The binder covers a patch of strands on the target, together with neighbouring loops and part of a helix. The target is an LpdD-like chaperone-like domain-containing protein from Desulfuribacillus, and the sequence shown may be one domain of it.

Target sequence: MKLVDNNEIYNKDFNTKDVGKNIVRFGEYPFSIEITYQRIGFDLLVTIAGGTKHHIGAVAIAEYHPSMSDSTKPSASTSVVVITPHKEGEIVYEVANQLAREFRTNVIITGGIHVDNASSEDIQLLVDNMYKAIEIVKSRLHCTKNT

Starting 76-residue minibinder: SEEMARDVAALFARARSDNQRIRDNRLPPGEVRRLFARLDRAVARLEAKHGVRVRTEIDPDGDSYNNMVTLPPRNQ

Modelled complex:
């Protein structure tokens, strides 16, 4: 057991890499959105959660490919399974397809958003907050692409 | 159920295979429409057999058949 080797002492040439998730939060409770994302090689694994209860209501898989009509443009093929019949299916479909096209890679997204007794305005606020959070994710992903 | 999961997976696999074939062979629009019509019939059979709801969408470039399968509600 022993003396613990401390990262503070080992402060140069330390090549340990953390496998960490990146987290973006946007909006205020109970209409806040939390998105986690990570690279798996070039591919993306994303979770979207929001509202008062976190859960998984839908899962999307988007496979990147070049467009058949113009091979310089991206396209994607997307499959979605919806567990709870709310807006999550449409959201994860659109976001997965968009990210796969934008980053030219495969994407898996899970999504779950729940607020009890949500009005149509509440739902729209959640959707708006989700897209704002996604823009932050995209911005961070573009900033981390180069080395 | 296990059979429903298998049938949903088979639909996704078939759509992916047809999408790949369309791209790899650059199939003409008429043949693409016939393949998508066959997929539409497979979707309808899946809906009838298991009570799932399937929304389908062809991407704007016309080369991908996309599916969203909503599972039946669980019992309370």
């Amino acid at each position: 057991m022993k003396l613990v080797d401390n990262n503070e002492i080992y402060n140069k040439d330390f090549n340990t890499k953390d496998v960490g998730k990146n987290i973006v939060r946007f909006g205020e409770y109970p209409f806040s959105i939390e998105i986690t994302y990570q690279r798996i090689g070039f591919d993306l694994l994303v979770t979207i959660a929001g509202g008062t209860k976190h859960h998984i209501g839908a899962v999307a898989i988007a496979e990147y490919h070049p467009s058949m009509s113009d091979s310089t443009k991206p396209s994607a093929s997307t499959s979605v399974v919806v567990i709870t019949p709310h807006k999550e299916g449409e959201i994860v479909y659109e976001v997965a397809n968009q990210l796969a096209r934008e980053f030219r890679t495969n994407v898996i997204i899970t999504g779950g958003i729940h607020v009890d007794n949500a009005s149509s305005e509440d739902i729209q606020l959640l959707v708006d907050n989700m897209y704002k959070a996604i823009e932050i994710v995209k911005s961070r992903l573009h900033c981390t692409k180069n080395t | 159920s296990e059979e429903m999961a298998r049938d949903v997976a088979a639909l996704f696999a078939r759509a992916r295979s047809d999408n790949q074939r369309i791209r790899d062979n650059r199939l003409p629009p008429g043949e693409v429409r016939r393949l998508f019509a066959r997929l539409d019939r497979a979707v309808a059979r899946l809906e009838a057999k298991h009570g799932v709801r399937v929304r389908t969408e062809i991407d704007p470039d016309g080369d991908s058949y996309n599916n969203m399968v909503t599972l039946p509600p669980r019992n309370q």

The binder's second strand pairs with target residues Thr78 to Val82, while its first helix faces target Glu63, His65, Ser79 and Val81. All structures, and all gains, losses and ties in binding, are computed rather than measured. Each design carries one mutation and is compared with the parent, the best design up to that point.

## Design 1: position 16

In silico, affinity declines with tyrosine in place of Arg16, in the binder's first helix. The arginine rests against target Glu63 in a salt bridge, which a neutral ring cannot form. The variant has no reliable pose, so the lost charge pairing is only a likely cause.

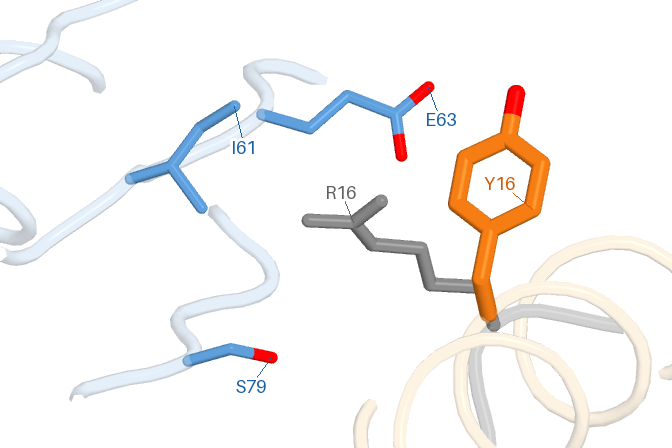
Tyrosine in place of binder Arg16 near target Ile61, Glu63 and Ser79, with the old side chain gray, the new one orange and target residues blue. Dashes in these pictures mark polar contacts in a single prediction; some don't hold up in repeat predictions, and the text doesn't count them.

## Design 2: position 23

The variant with proline in place of Arg23, in the same helix, shows poorer predicted binding. Arg23 lies against target His65 and hydrogen-bonds to it. Proline lacks that reach and may distort the helix, although the modelled complex is too uncertain to tell.

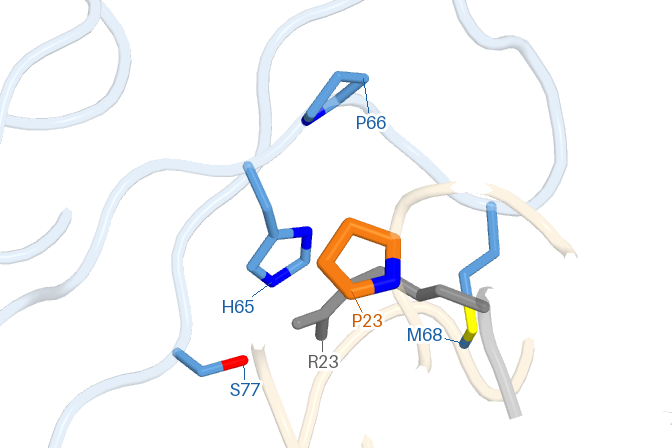
Proline in place of binder Arg23, with target His65, Pro66, Met68 and Ser77.

## Design 3: position 66

Serine in place of Asn66, in the binder's second strand, has essentially no effect on predicted binding. Like asparagine, serine hydrogen-bonds to the backbone of target Thr78 and touches Thr78 and Tyr93, which may explain the tie. Binder Ser64 loses its hydrogen bond to target Ser77. The parent keeps asparagine.

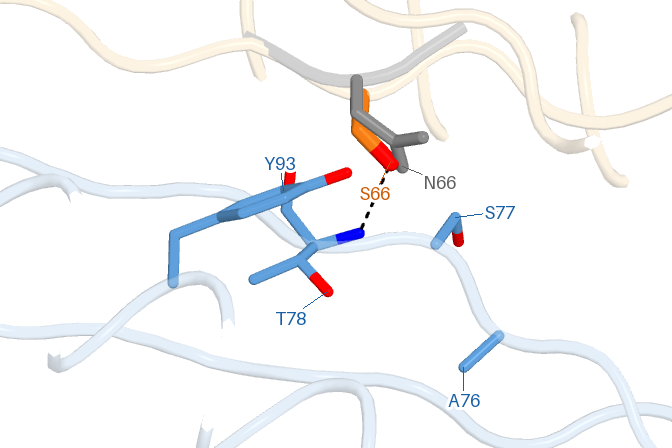
Serine in place of binder Asn66, with target Ala76, Ser77, Thr78 and Tyr93.

## Design 4: position 57

With aspartate in place of Glu57, in the binder's first strand, computed affinity is on par with the parent. The shorter acid still hydrogen-bonds to target Tyr93, so either length appears to serve. The mutation is not carried forward.

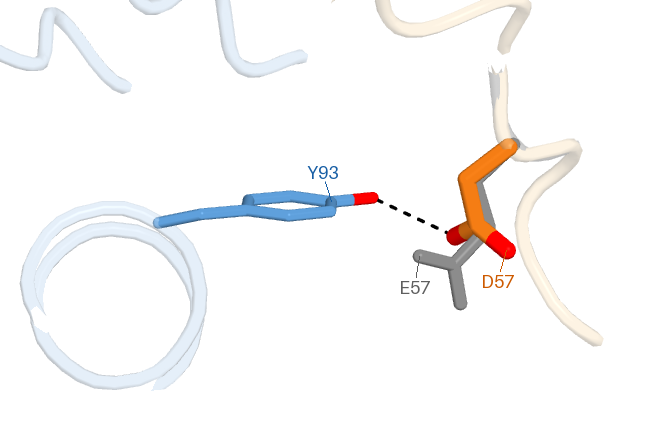
Aspartate in place of binder Glu57, with target Tyr93.

## Design 5: position 55

The variant with tyrosine in place of Arg55, also in the first strand, shows weaker modelled binding. Arg55 forms a salt bridge with Glu90 on the target helix. Removing the positive charge plausibly accounts for the decline, but the variant cannot be placed with confidence.

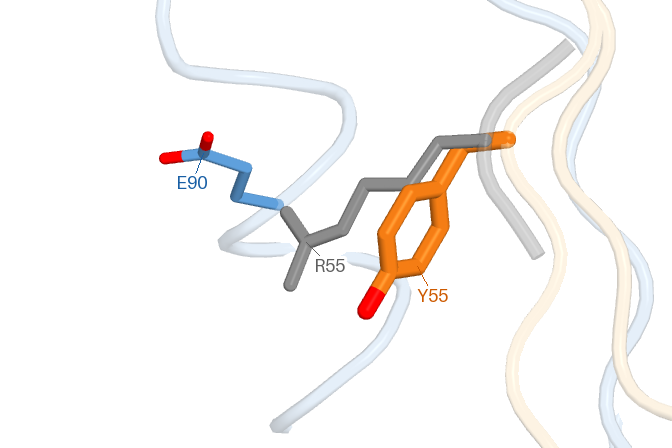
Tyrosine in place of binder Arg55, with target Glu90.

## Design 6: position 12

Valine in place of Phe12, in the first helix, leaves predicted binding about the same. The phenyl ring covers target Ser79 and Val81, whereas valine only grazes Ser79. Binder Arg23 also loses its hydrogen bond to target His65. New contacts may compensate: binder Asn67 touches and hydrogen-bonds to target Ser79, and binder Thr70 meets target Pro85. Phenylalanine stays.

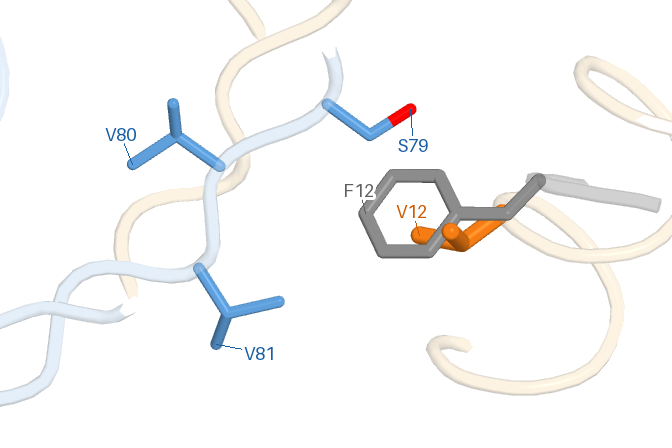
Valine in place of binder Phe12, with target Ser79, Val80 and Val81.

## Design 7: position 67

In silico, affinity improves with leucine in place of Asn67, in the second strand. Asparagine pairs through its backbone with target Thr78 and Val80, and leucine retains only the Val80 pairing. Elsewhere, binder Arg23 gains a hydrogen bond to target Ser77 and binder Asn66 settles against that serine, while binder Glu57 loses its bond to target Tyr93.

These contacts do not clearly explain the gain, though leucine's greater preference for strands may help. This design becomes the parent.

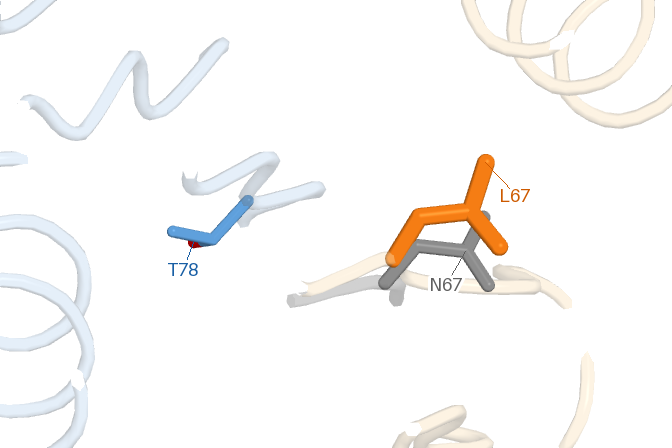
Leucine in place of binder Asn67, with target Thr78.

## Design 8: position 12

The variant with isoleucine in place of Phe12 shows poorer predicted binding. Isoleucine only brushes target Ser79 and Val81, where the ring sits snugly. Binder Asp61 loses its hydrogen bond to target Ser67, and binder Asn66 leaves target Ser77. Binder Arg23 gains contact with target Met68, and binder Glu57 regains its bond to target Tyr93.

Looser packing alone is an incomplete explanation, since the smaller valine is tolerated, albeit in a different parent.

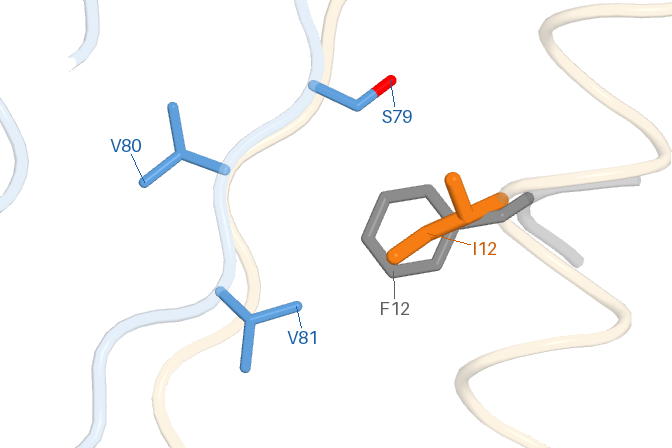
Isoleucine in place of binder Phe12, with target Ser79, Val80 and Val81.

## Design 9: position 53

Lysine in place of Arg53, in the first strand, has no appreciable effect on computed binding. Neither side chain makes a persistent contact with the target, and the charge is conserved. The parent is retained.

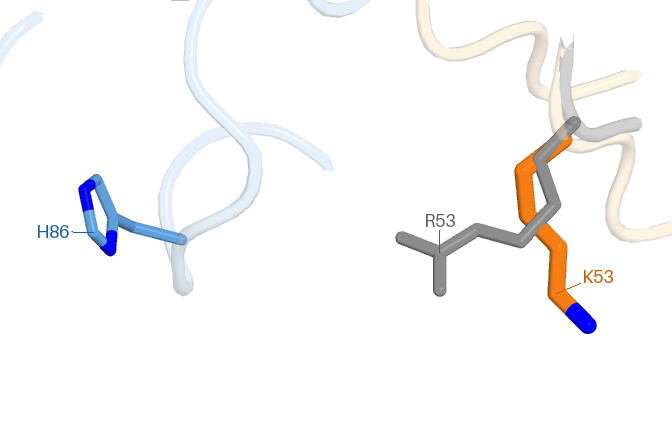
Lysine in place of binder Arg53, with target His86.

## Design 10: position 71

Modelled affinity falls sharply with glutamate in place of Leu71, in the loop after the second strand. Leucine lies against target Val81 and pairs through its backbone with Val82. No dependable pose emerges for the variant, but a charge beside these nonpolar residues would probably be costly to bury.

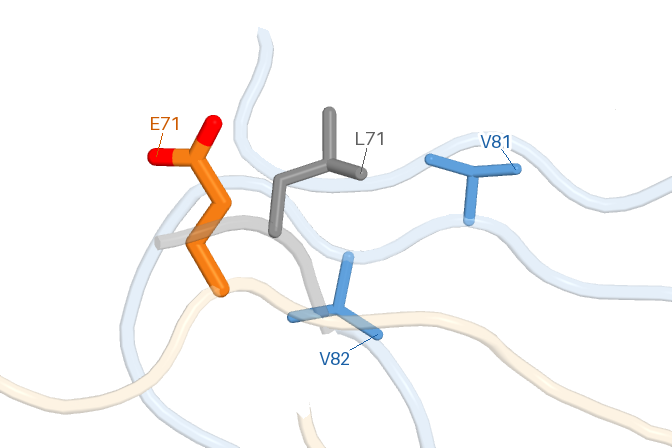
Glutamate in place of binder Leu71, laid onto the parent's pose, with target Val81 and Val82.

## Design 11: position 12

The variant with tyrosine in place of Phe12 shows much poorer predicted binding, and its position on the target is uncertain. Tyrosine adds only a hydroxyl to the ring that covers target Ser79 and Val81. The site may lack room for that group, or a hydrogen-bond partner for it.

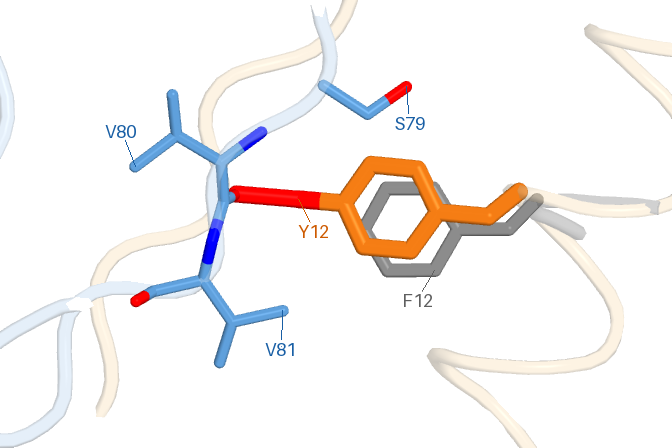
Tyrosine in place of binder Phe12, with target Ser79, Val80 and Val81.

## Design 12: position 23

Glutamate in place of Arg23 greatly weakens predicted binding. In this parent, the arginine leans on target His65 and hydrogen-bonds to Ser77. Glutamate is shorter and opposite in charge, and it yields no trustworthy complex. Together with the proline result, this suggests a preference for a long side chain that donates hydrogen bonds.

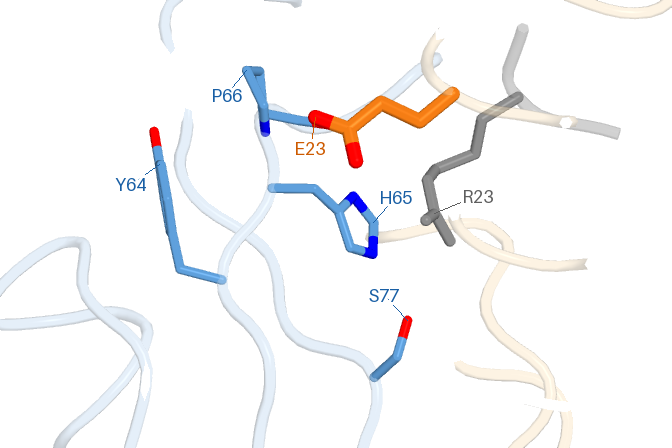
Glutamate in place of binder Arg23, with target Tyr64, His65, Pro66 and Ser77.

## Design 13: position 71

In silico, affinity declines with phenylalanine in place of Leu71. The ring preserves both the packing on target Val81 and the backbone pairing with Val82, so the contacts do not explain the loss. It is milder than with glutamate, suggesting that nonpolar character matters here and that leucine's shape fits better.

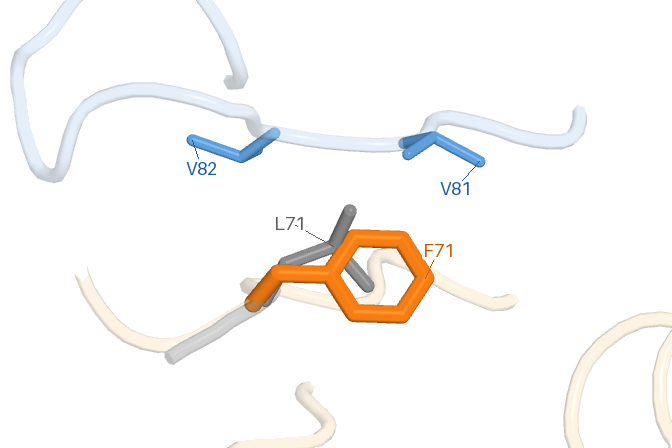
Phenylalanine in place of binder Leu71, with target Val81 and Val82.

## Design 14: position 16

The variant with aspartate in place of Arg16 shows weaker computed binding. The salt bridge with target Glu63 gives way to a close approach of like charges. Repulsion probably contributes, but neutral tyrosine also fares worse, so the common factor appears to be loss of the positive charge.

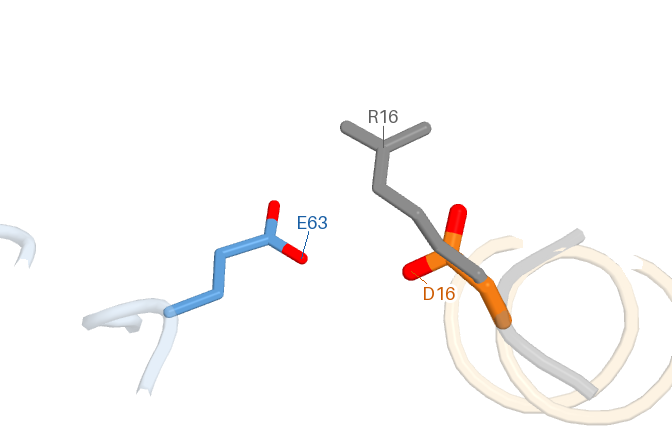
Aspartate in place of binder Arg16, with target Glu63.

## Design 15: position 66

Leucine in place of Asn66 greatly improves predicted binding. In this parent, asparagine touches target Ser77, Thr78 and Tyr93 and hydrogen-bonds to Tyr93 and the Thr78 backbone. Leucine gives up those bonds and the Ser77 contact but still nestles against Thr78 and Tyr93.

Elsewhere, binder Arg16 gains packing against target Glu63, and binder Arg23 and Asp61 against target Met68. Hydrogen bonds from binder Arg23, Asp59 and Asp61 to target Ser77, Ser75 and Ser67, respectively, disappear.

The threonine methyl group and tyrosine ring probably suit a nonpolar neighbour, which would also fit the lack of gain from polar serine. This design, which retains Leu67, becomes the parent.

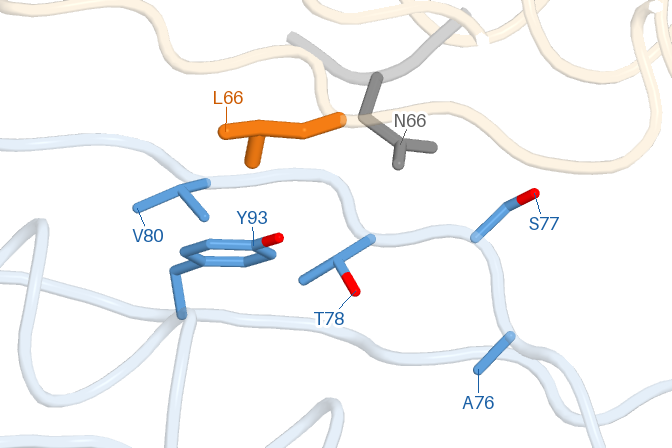
Leucine in place of binder Asn66, with target Ala76, Ser77, Thr78, Val80 and Tyr93.

## Design 16: position 69

Computed affinity drops steeply with threonine in place of Val69, in the second strand. Valine pairs through its backbone with target Val80 and Val82. Threonine has nearly the same shape but swaps a methyl for a hydroxyl, which may unsettle the strand's nonpolar surroundings. Without a credible pose, that explanation remains tentative.

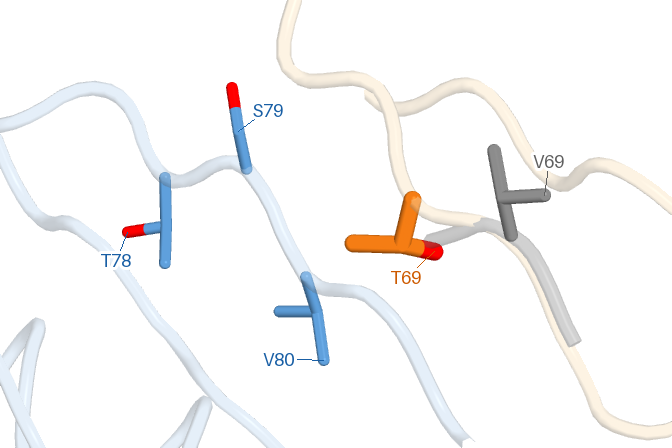
Threonine in place of binder Val69, laid onto the parent's pose, with target Thr78, Ser79 and Val80.

## Design 17: position 63

The variant with histidine in place of Asp63, in the loop between the binder's strands, shows poorer predicted binding. Asp63 touches target Met68 and hydrogen-bonds to its backbone, to Ser75 and, through its own backbone, to His65. Histidine keeps only the packing on Met68, and binder Ile22 and Asp61 lose contact with that methionine. The compact carboxylate appears to organize this region in a way the ring cannot.

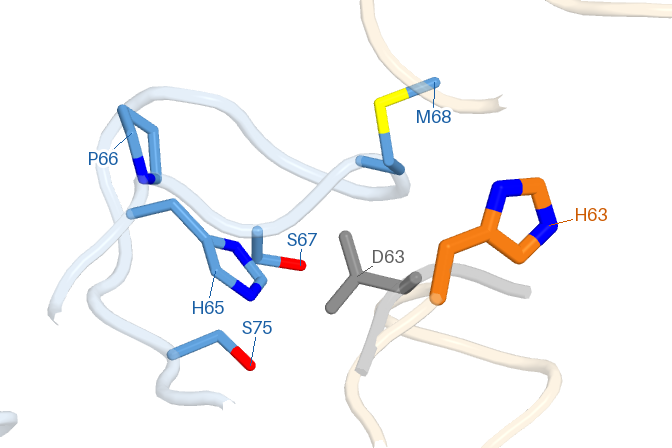
Histidine in place of binder Asp63, with target His65, Pro66, Ser67, Met68 and Ser75.

## The best design and the target's preferences

Design 15 is the best overall, carrying leucine in place of both Asn66 and Asn67. Its modelled interface is confident, and its predicted binding is far better than that of the starting design.

Final sequence: SEEMARDVAALFARARSDNQRIRDNRLPPGEVRRLFARLDRAVARLEAKHGVRVRTEIDPDGDSYLLMVTLPPRNQ

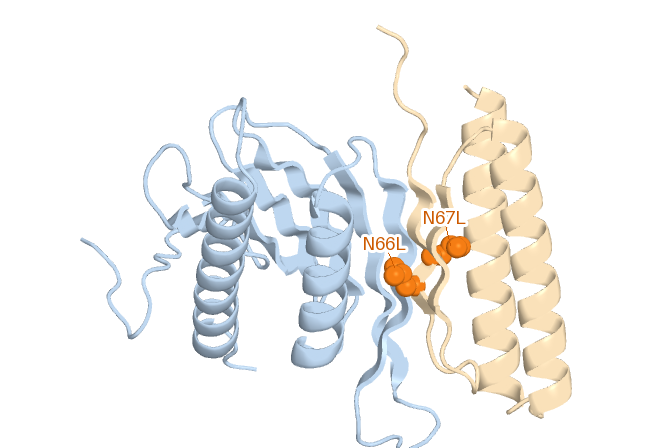
The final complex, with the target pale blue, the binder pale orange and the side chains that differ from the start as orange spheres.

The predictions favor a largely nonpolar strand paired through its backbone with target Thr78, Val80 and Val82. Along it, they prefer leucine at binder position 66, against target Thr78 and Tyr93, leucine at 67 and valine at 69. Binder Met68, which is not varied, covers target Val80, Val82 and Gly89. Target Val81 is well served by binder Leu71 and Phe12, although valine at 12 is tolerated in the starting design.

Around this core, the predictions favor binder Arg16 and Arg55 opposite target Glu63 and Glu90, Arg23 against target His65, and Asp63 hydrogen-bonded to the target's Met68 loop. Conservative changes at binder positions 53 and 57 matter little. The predictions disfavor tyrosine or isoleucine at 12, loss of arginine at 16, 23 or 55, histidine at 63, a hydroxyl at 69, and an acid or aromatic ring at 71.